The target was a bacterial protein with a small heat shock protein (SHSP) domain. The site lay on a short helical stretch and nearby loops, and the binder was a nanobody, numbered sequentially along its chain.

Target: MAFEKFVPPQAAGTRPRATIRPSGLISFDAASVVAFGLESVKFAILFFDKTRKIVGVKTSKKNDEEGALPLSKRRRSVSLKSPQFFHQYGLSVDESQRFEVSRDSTDGMLLINVSDVKRRRGRRPKKA

Starting nanobody: EVQLVESGGGLVQAGGSLRLSCVASGISVSTAFLAWYRQPPGNERDWVATIYLPLTGYADSVKGRFTVSRDNAKNTLYLQMNSLEPEDTATYYCWDWDNNIWGQGTLVTVSS

Modelled complex:
Amino acid sequence: MAFEKFVPPQAAGTRPRATIRPSGLISFDAASVVAFGLESVKFAILFFDKTRKIVGVKTSKKNDEEGALPLSKRRRSVSLKSPQFFHQYGLSVDESQRFEVSRDSTDGMLLINVSDVKRRRGRRPKKA
Amino acid sequence: EVQLVESGGGLVQAGGSLRLSCVASGISVSTAFLAWYRQPPGNERDWVATIYLPLTGYADSVKGRFTVSRDNAKNTLYLQMNSLEPEDTATYYCWDWDNNIWGQGTLVTVSS
Repeated sequence: MAFEKFVPPQAAGTRPRATIRPSGLISFDAASVVAFGLESVKFAILFFDKTRKIVGVKTSKKNDEEGALPLSKRRRSVSLKSPQFFHQYGLSVDESQRFEVSRDSTDGMLLINVSDVKRRRGRRPKKA
Repeated sequence: EVQLVESGGGLVQAGGSLRLSCVASGISVSTAFLAWYRQPPGNERDWVATIYLPLTGYADSVKGRFTVSRDNAKNTLYLQMNSLEPEDTATYYCWDWDNNIWGQGTLVTVSS
């Protein structure tokens, strides 16, 4: 692992996390931005490991690789949107869910384990 | 008005140490989202380190050698650079995310 894991004794909100939203947005929180230098990158490519149920996010400064999606930067967070990715792999959610983010020590790709994601399988809600 | 002024750059031999300073005005370093970047000759700016509240993060190339810190009384951000290598030669900038303000930079030259 290229970064030391920041695990404060009592402050769960300081661990790097990402939120996956029903819109297909992945939002990296301030801890992720600081830990992985996400303020310095502009694009990301999404990968999915079907066996381990891990979303891989390869970041870059330039749009020079096929599949690159632009990153949006807002108030201490960095996000990308690809509803097509979540649809293709059956990872769409009905409500926002938070996941821990780690960094692969070999290639620096960000890793989000979604094995426990709670998905809604297309049934429409009958009430608000 | 936000301003950032870097200092402390210079010529140092490989293996040496140097501490850079970034004096801020118009913001408080205790709560600001601040980063160090560097621009090697003929290259784009590269991320070096970030500090925000208790959080710090470092580029892989400097981890274990560089330390970011701050002195709230002097409203100053620091970058302690140890075990310097020729590849660390660059103009170093501090940056404030919220205002998108850069300092003027301070040149660090590491000779072999």

Initially, the binder's CDR2 covered the target's A30, A31 and V34, CDR3 met its E39 and R76, and the framework reached its K61. All structures and outcomes here are unverified computational predictions, not measurements.

## Mutant 1

The replacements were A35K, T50I and T56Y. Binder A35 grazed target E39, T56 grazed V34, and T50 touched V34 and hydrogen-bonded to E39. Predicted binding was greatly reduced, with no reliable placement of the nanobody. Added bulk or loss of the T50 hydroxyl may have contributed.

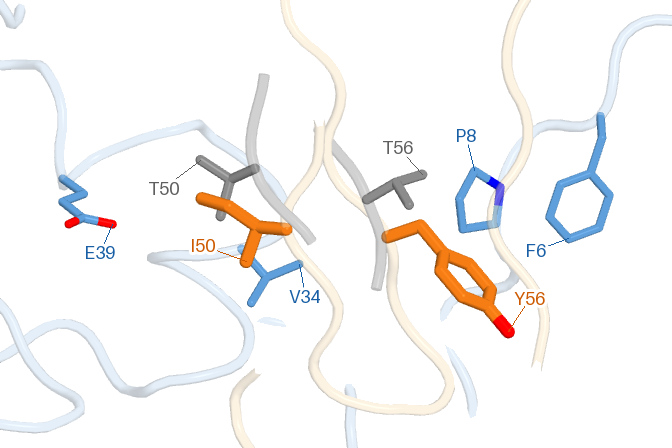
T50I and T56Y near target V34 and E39, with old side chains gray, new ones orange and target residues blue. Only one of the repeated predictions is pictured each time, with dashes for its possible hydrogen bonds; a bond that most other predictions lack is treated as absent in the text.

## Mutant 2

Next came F33I in CDR1, with Y52W and L55I in CDR2. F33 touched target V33, V34, E39 and R76, Y52 hydrogen-bonded to R76, and L55 covered T14, A30, A31 and V34.

Predicted binding improved, making this the working design. I33 retained target V34 and R76, W52 lay against A30 and V34, and I55 traded A30 for A35. A better hydrophobic fit on the helix perhaps outweighed the lost polar contacts, including T50's bond to target E39.

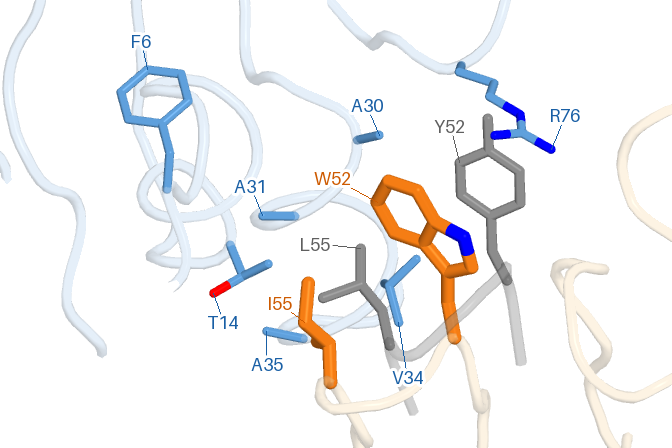
L55I and Y52W beside target T14, A30, A31, V34, A35 and R76.

## Mutant 3

T50F, P54M and G57D all fell in CDR2, where T50 touched target V34, P54 touched T14, and G57 skimmed V34 and A35. The result was a large reduction in predicted binding. No dependable complex emerged, possibly because a ring and a charge crowded the nonpolar helix face.

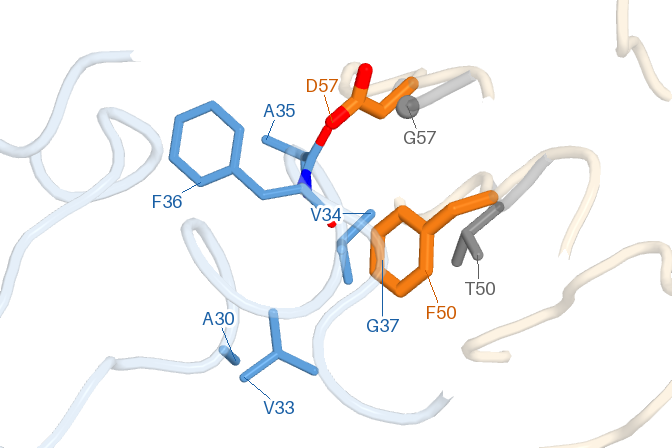
T50F and G57D, overlaid on the earlier pose, near target V34 and A35.

## Mutant 4

This mutant combined T56R, Y58G and W95H. T56 and Y58 brushed target A35, while W95 rested against E39.

With predicted binding improved, it became the working design. The new side chains made only glancing contacts, but binder T31 gained a backbone hydrogen bond to target R76, and W97 regained E39. Any benefit may have been indirect.

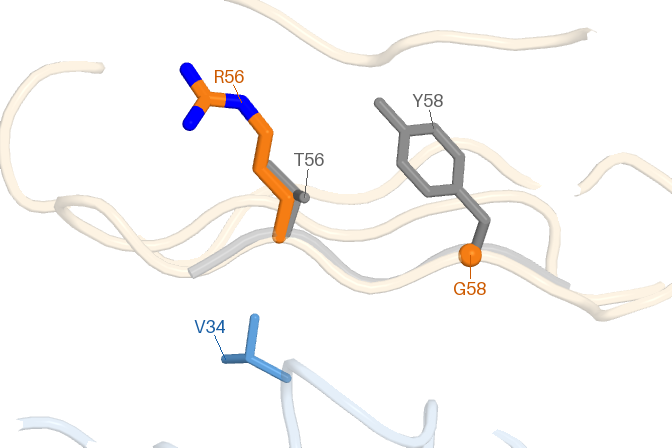
T56R and Y58G near target V34.

## Mutant 5

I55H, G58W and D98E replaced an isoleucine on target T14, A31 and V34, a glycine just reaching R103, and an aspartate salt-bridged to R76. Predicted binding was sharply reduced, and the pose became uncertain. Histidine may have been too polar for that patch, or glutamate too long for the bridge.

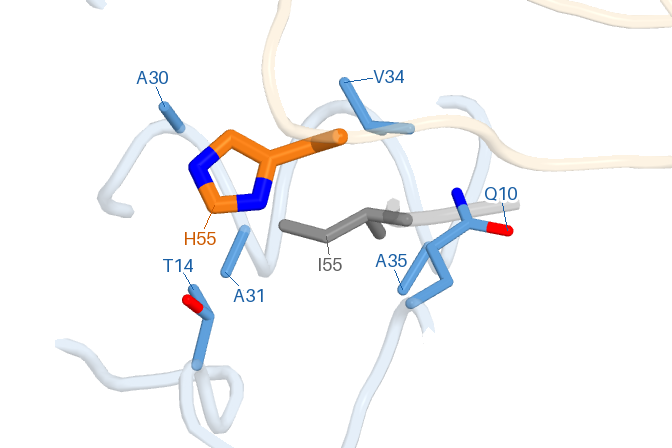
I55H among target T14, A30, A31, V34 and A35.

## Mutant 6

Here the replacements were I33D, T50V and W97Y. I33 and T50 shared target V34, I33 also met R76, and W97 spanned V33, E39, R76 and V78. This greatly reduced predicted binding and left no credible pose. Burying aspartate against the target's valine was a plausible cost.

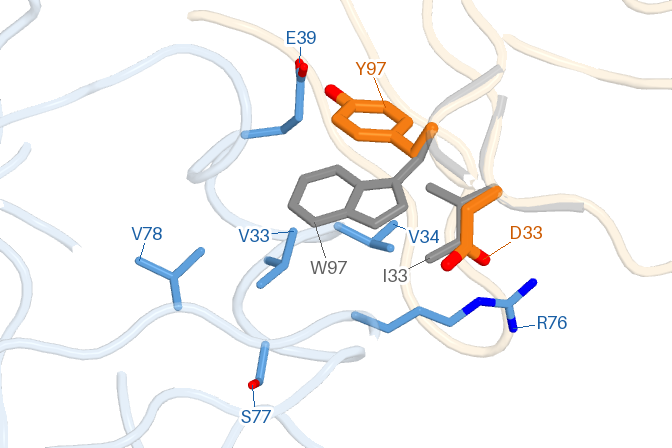
W97Y and I33D, overlaid on the earlier pose, near target V33, V34, E39 and R76.

## Mutant 7

T50S, G57I and D98S altered two neighbors of target V34 and the salt-bridge partner of R76. Predicted binding was much reduced. The model could not settle on a complex, perhaps because serine removed the charge pairing or isoleucine needed more room than glycine.

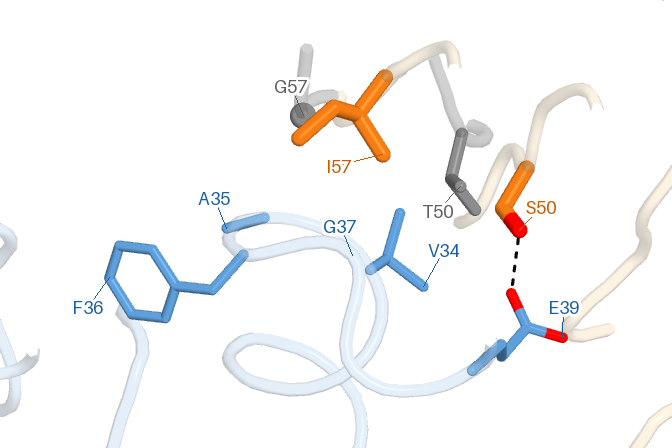
G57I and T50S near target V34, A35 and E39.

## Mutant 8

I33L, T50Q and G58E followed. I33 touched target V34 and R76, T50 touched V34, and G58 grazed R103.

A large reduction in predicted binding resulted. L33 and Q50 kept those partners and E58 had no stable one, but the framework lost contacts with target F36, S40 and K61. The new shapes may have shifted the whole nanobody.

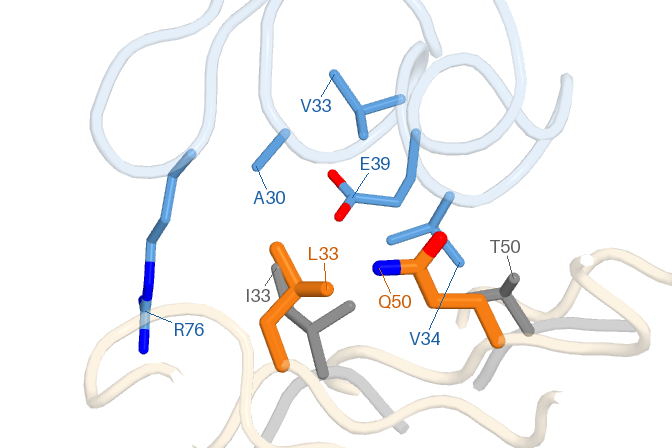
I33L and T50Q around target V34, E39 and R76.

## Mutant 9

The CDR2 replacements were W52Y, P54V and G57A. W52 covered target A30, A31 and V34, P54 now lacked a steady partner, and G57 skimmed V34 and A35.

Predicted binding was strongly reduced. Y52 and T50 recovered hydrogen bonds to target R76 and E39, and V54 reached T14, but framework contacts with S40 and K61 disappeared. The local gains apparently could not compensate.

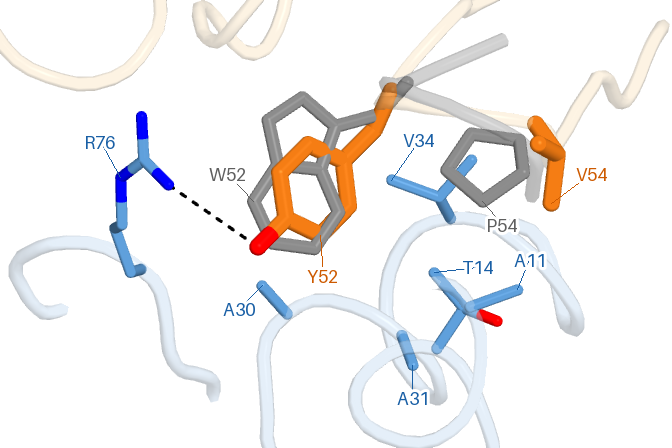
W52Y and P54V near target T14, A30, A31, V34 and R76.

## Mutant 10

T31I was paired with I55F. T31 bonded to target R76 through a backbone hydrogen bond, and I55 sat against T14, A31 and V34. The pair greatly reduced predicted binding. Yet the bond survived, and F55 kept those partners while adding target G13, so the contacts did not explain the loss.

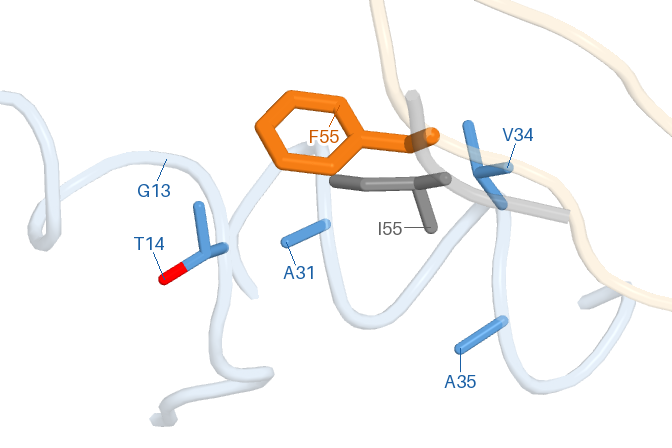
I55F beside target G13, T14, A31 and V34.

## Mutant 11

G58Y and W97F replaced a glycine grazing target R103 and a tryptophan lying across V33, E39, R76 and V78.

Predicted binding improved, and the working design took both. F97 exchanged target V78 for R75, while Y58 brushed A35 and R103. The smaller ring may have suited the arginine-bearing loop, although binder T31 lost its hydrogen bond and K63 approached the like-charged target R103.

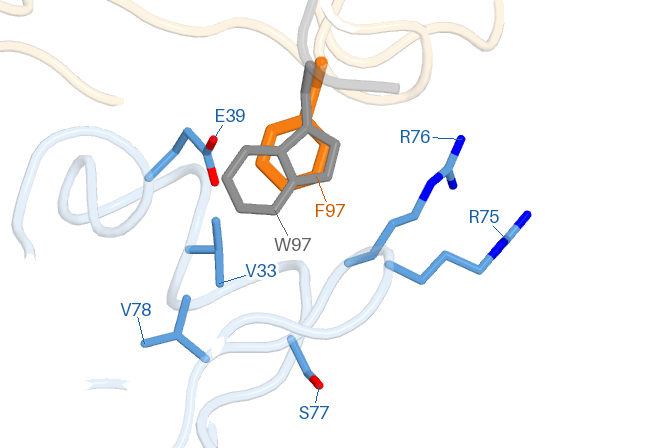
W97F among target V33, E39, R75, R76 and V78.

## Mutant 12

P54M, Y58P and F97S were tried together. P54 touched target T14, Y58 grazed A35 and R103, and F97 contacted V33, E39, R75 and R76. Predicted binding was heavily reduced, without a trustworthy pose. Serine probably could not fill the ring's space, and proline may have distorted the binder's backbone.

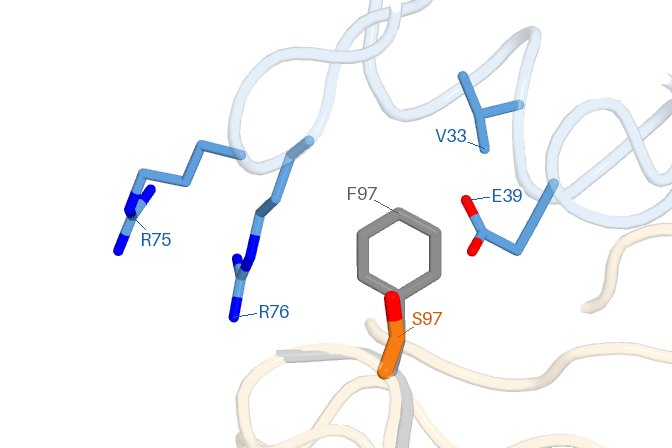
F97S, overlaid on the earlier pose, near target V33, E39, R75 and R76.

## Mutant 13

I33R, I55T and G57R surrounded target V34, which both isoleucines contacted and the glycine skimmed. Predicted binding was again greatly reduced. No convincing arrangement was found, plausibly because polar and charged groups suited this hydrophobic surface poorly.

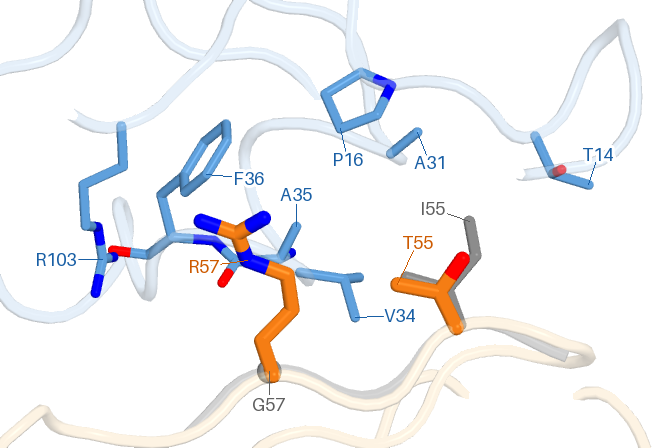
G57R and I55T, overlaid on the earlier pose, near target T14, V34, A35 and R103.

## Mutant 14

This mutant carried I33V, W52Y and I55L. All three old residues touched target V34, with I33 also on R76, W52 on A30, and I55 on T14, A31 and A35.

Though conservative, the replacements sharply reduced predicted binding. Binder V33 lost target V34 and L55 lost A35, while Y52 hydrogen-bonded to R76. Thinner coverage of the helix was a likely reason.

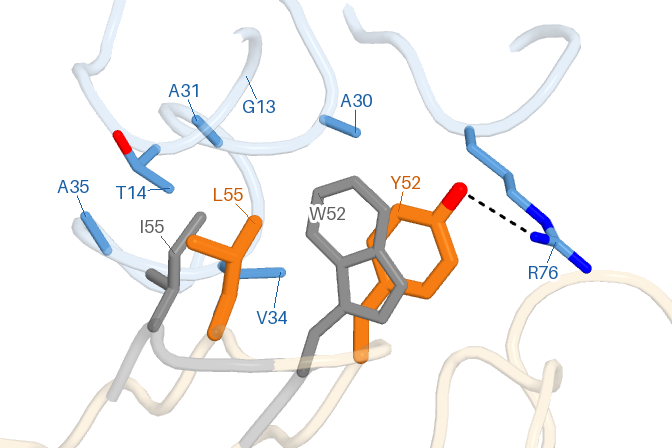
I55L and W52Y near target T14, A30, V34, A35 and R76.

## Mutant 15

The replacements were P54E, H95W and F97H. P54 touched target T14, H95 had no consistent partner, and F97 met V33, E39, R75 and R76.

Improved predicted binding made this the working design. E54 made no lasting contact, but W95 rested against target E39, and H97 hydrogen-bonded to E39 and the R75 backbone while still touching R76. Histidine's small polar ring seemed well matched to these charged surroundings, though its effect was not isolated.

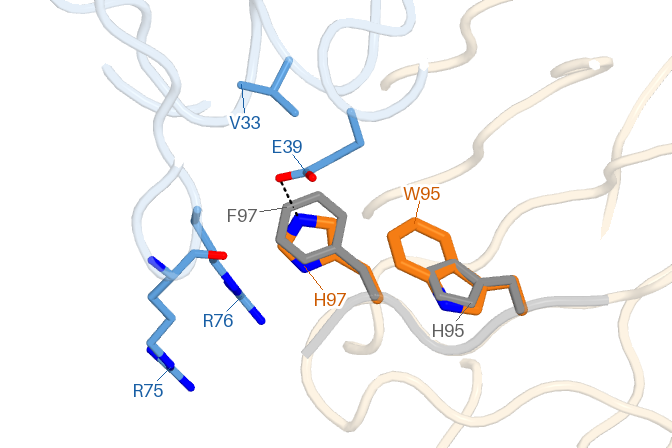
F97H and H95W beside target E39, R75 and R76.

## Mutant 16

G57D, H97T and D98G changed the glycine near target V34 and A35, the histidine bonded to E39 and R75, and the aspartate bridging R75 and R76. Predicted binding was greatly reduced, and the placement became unreliable. Dismantling CDR3's polar network was a likely contributor.

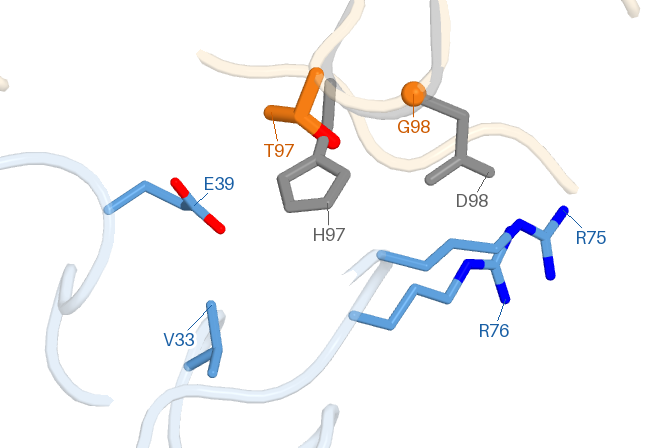
H97T and D98G, overlaid on the earlier pose, near target E39, R75 and R76.

## The resulting design

Mutant 15 was best overall, with a confidently modelled interface and greatly improved predicted binding over the start. Its net replacements were F33I, Y52W, P54E, L55I, T56R and W97H.

Final nanobody: EVQLVESGGGLVQAGGSLRLSCVASGISVSTAILAWYRQPPGNERDWVATIWLEIRGYADSVKGRFTVSRDNAKNTLYLQMNSLEPEDTATYYCWDHDNNIWGQGTLVTVSS

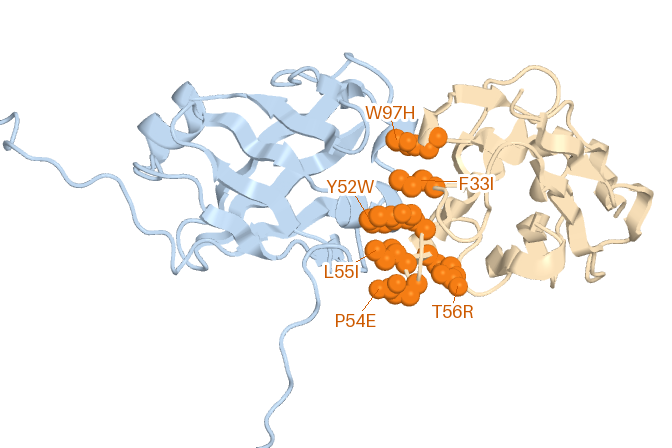
The final complex, with the target pale blue, the binder pale orange and side chains differing from the start as orange spheres.

## What the target wants

The predictions favored hydrophobic binder residues I33, W52 and I55 around the target's A30, A31, V34 and A35. At the target's E39, R75 and R76, they favored W95, a hydrogen-bonding ring at 97 and aspartate at 98. Framework residues Y37, R45, D46 and W47 held the target's F36, G37, S40 and K61, while binder D60 paired with R103.

Replacing binder T50, G57 or D98, putting charge at 33, or removing the ring at 97 always accompanied large predicted losses. Since replacements came in groups, these are cautions rather than individual verdicts. Overall, the predictions favored a closely fitted hydrophobic cover on the helix, polar partners beside it and intact framework contacts.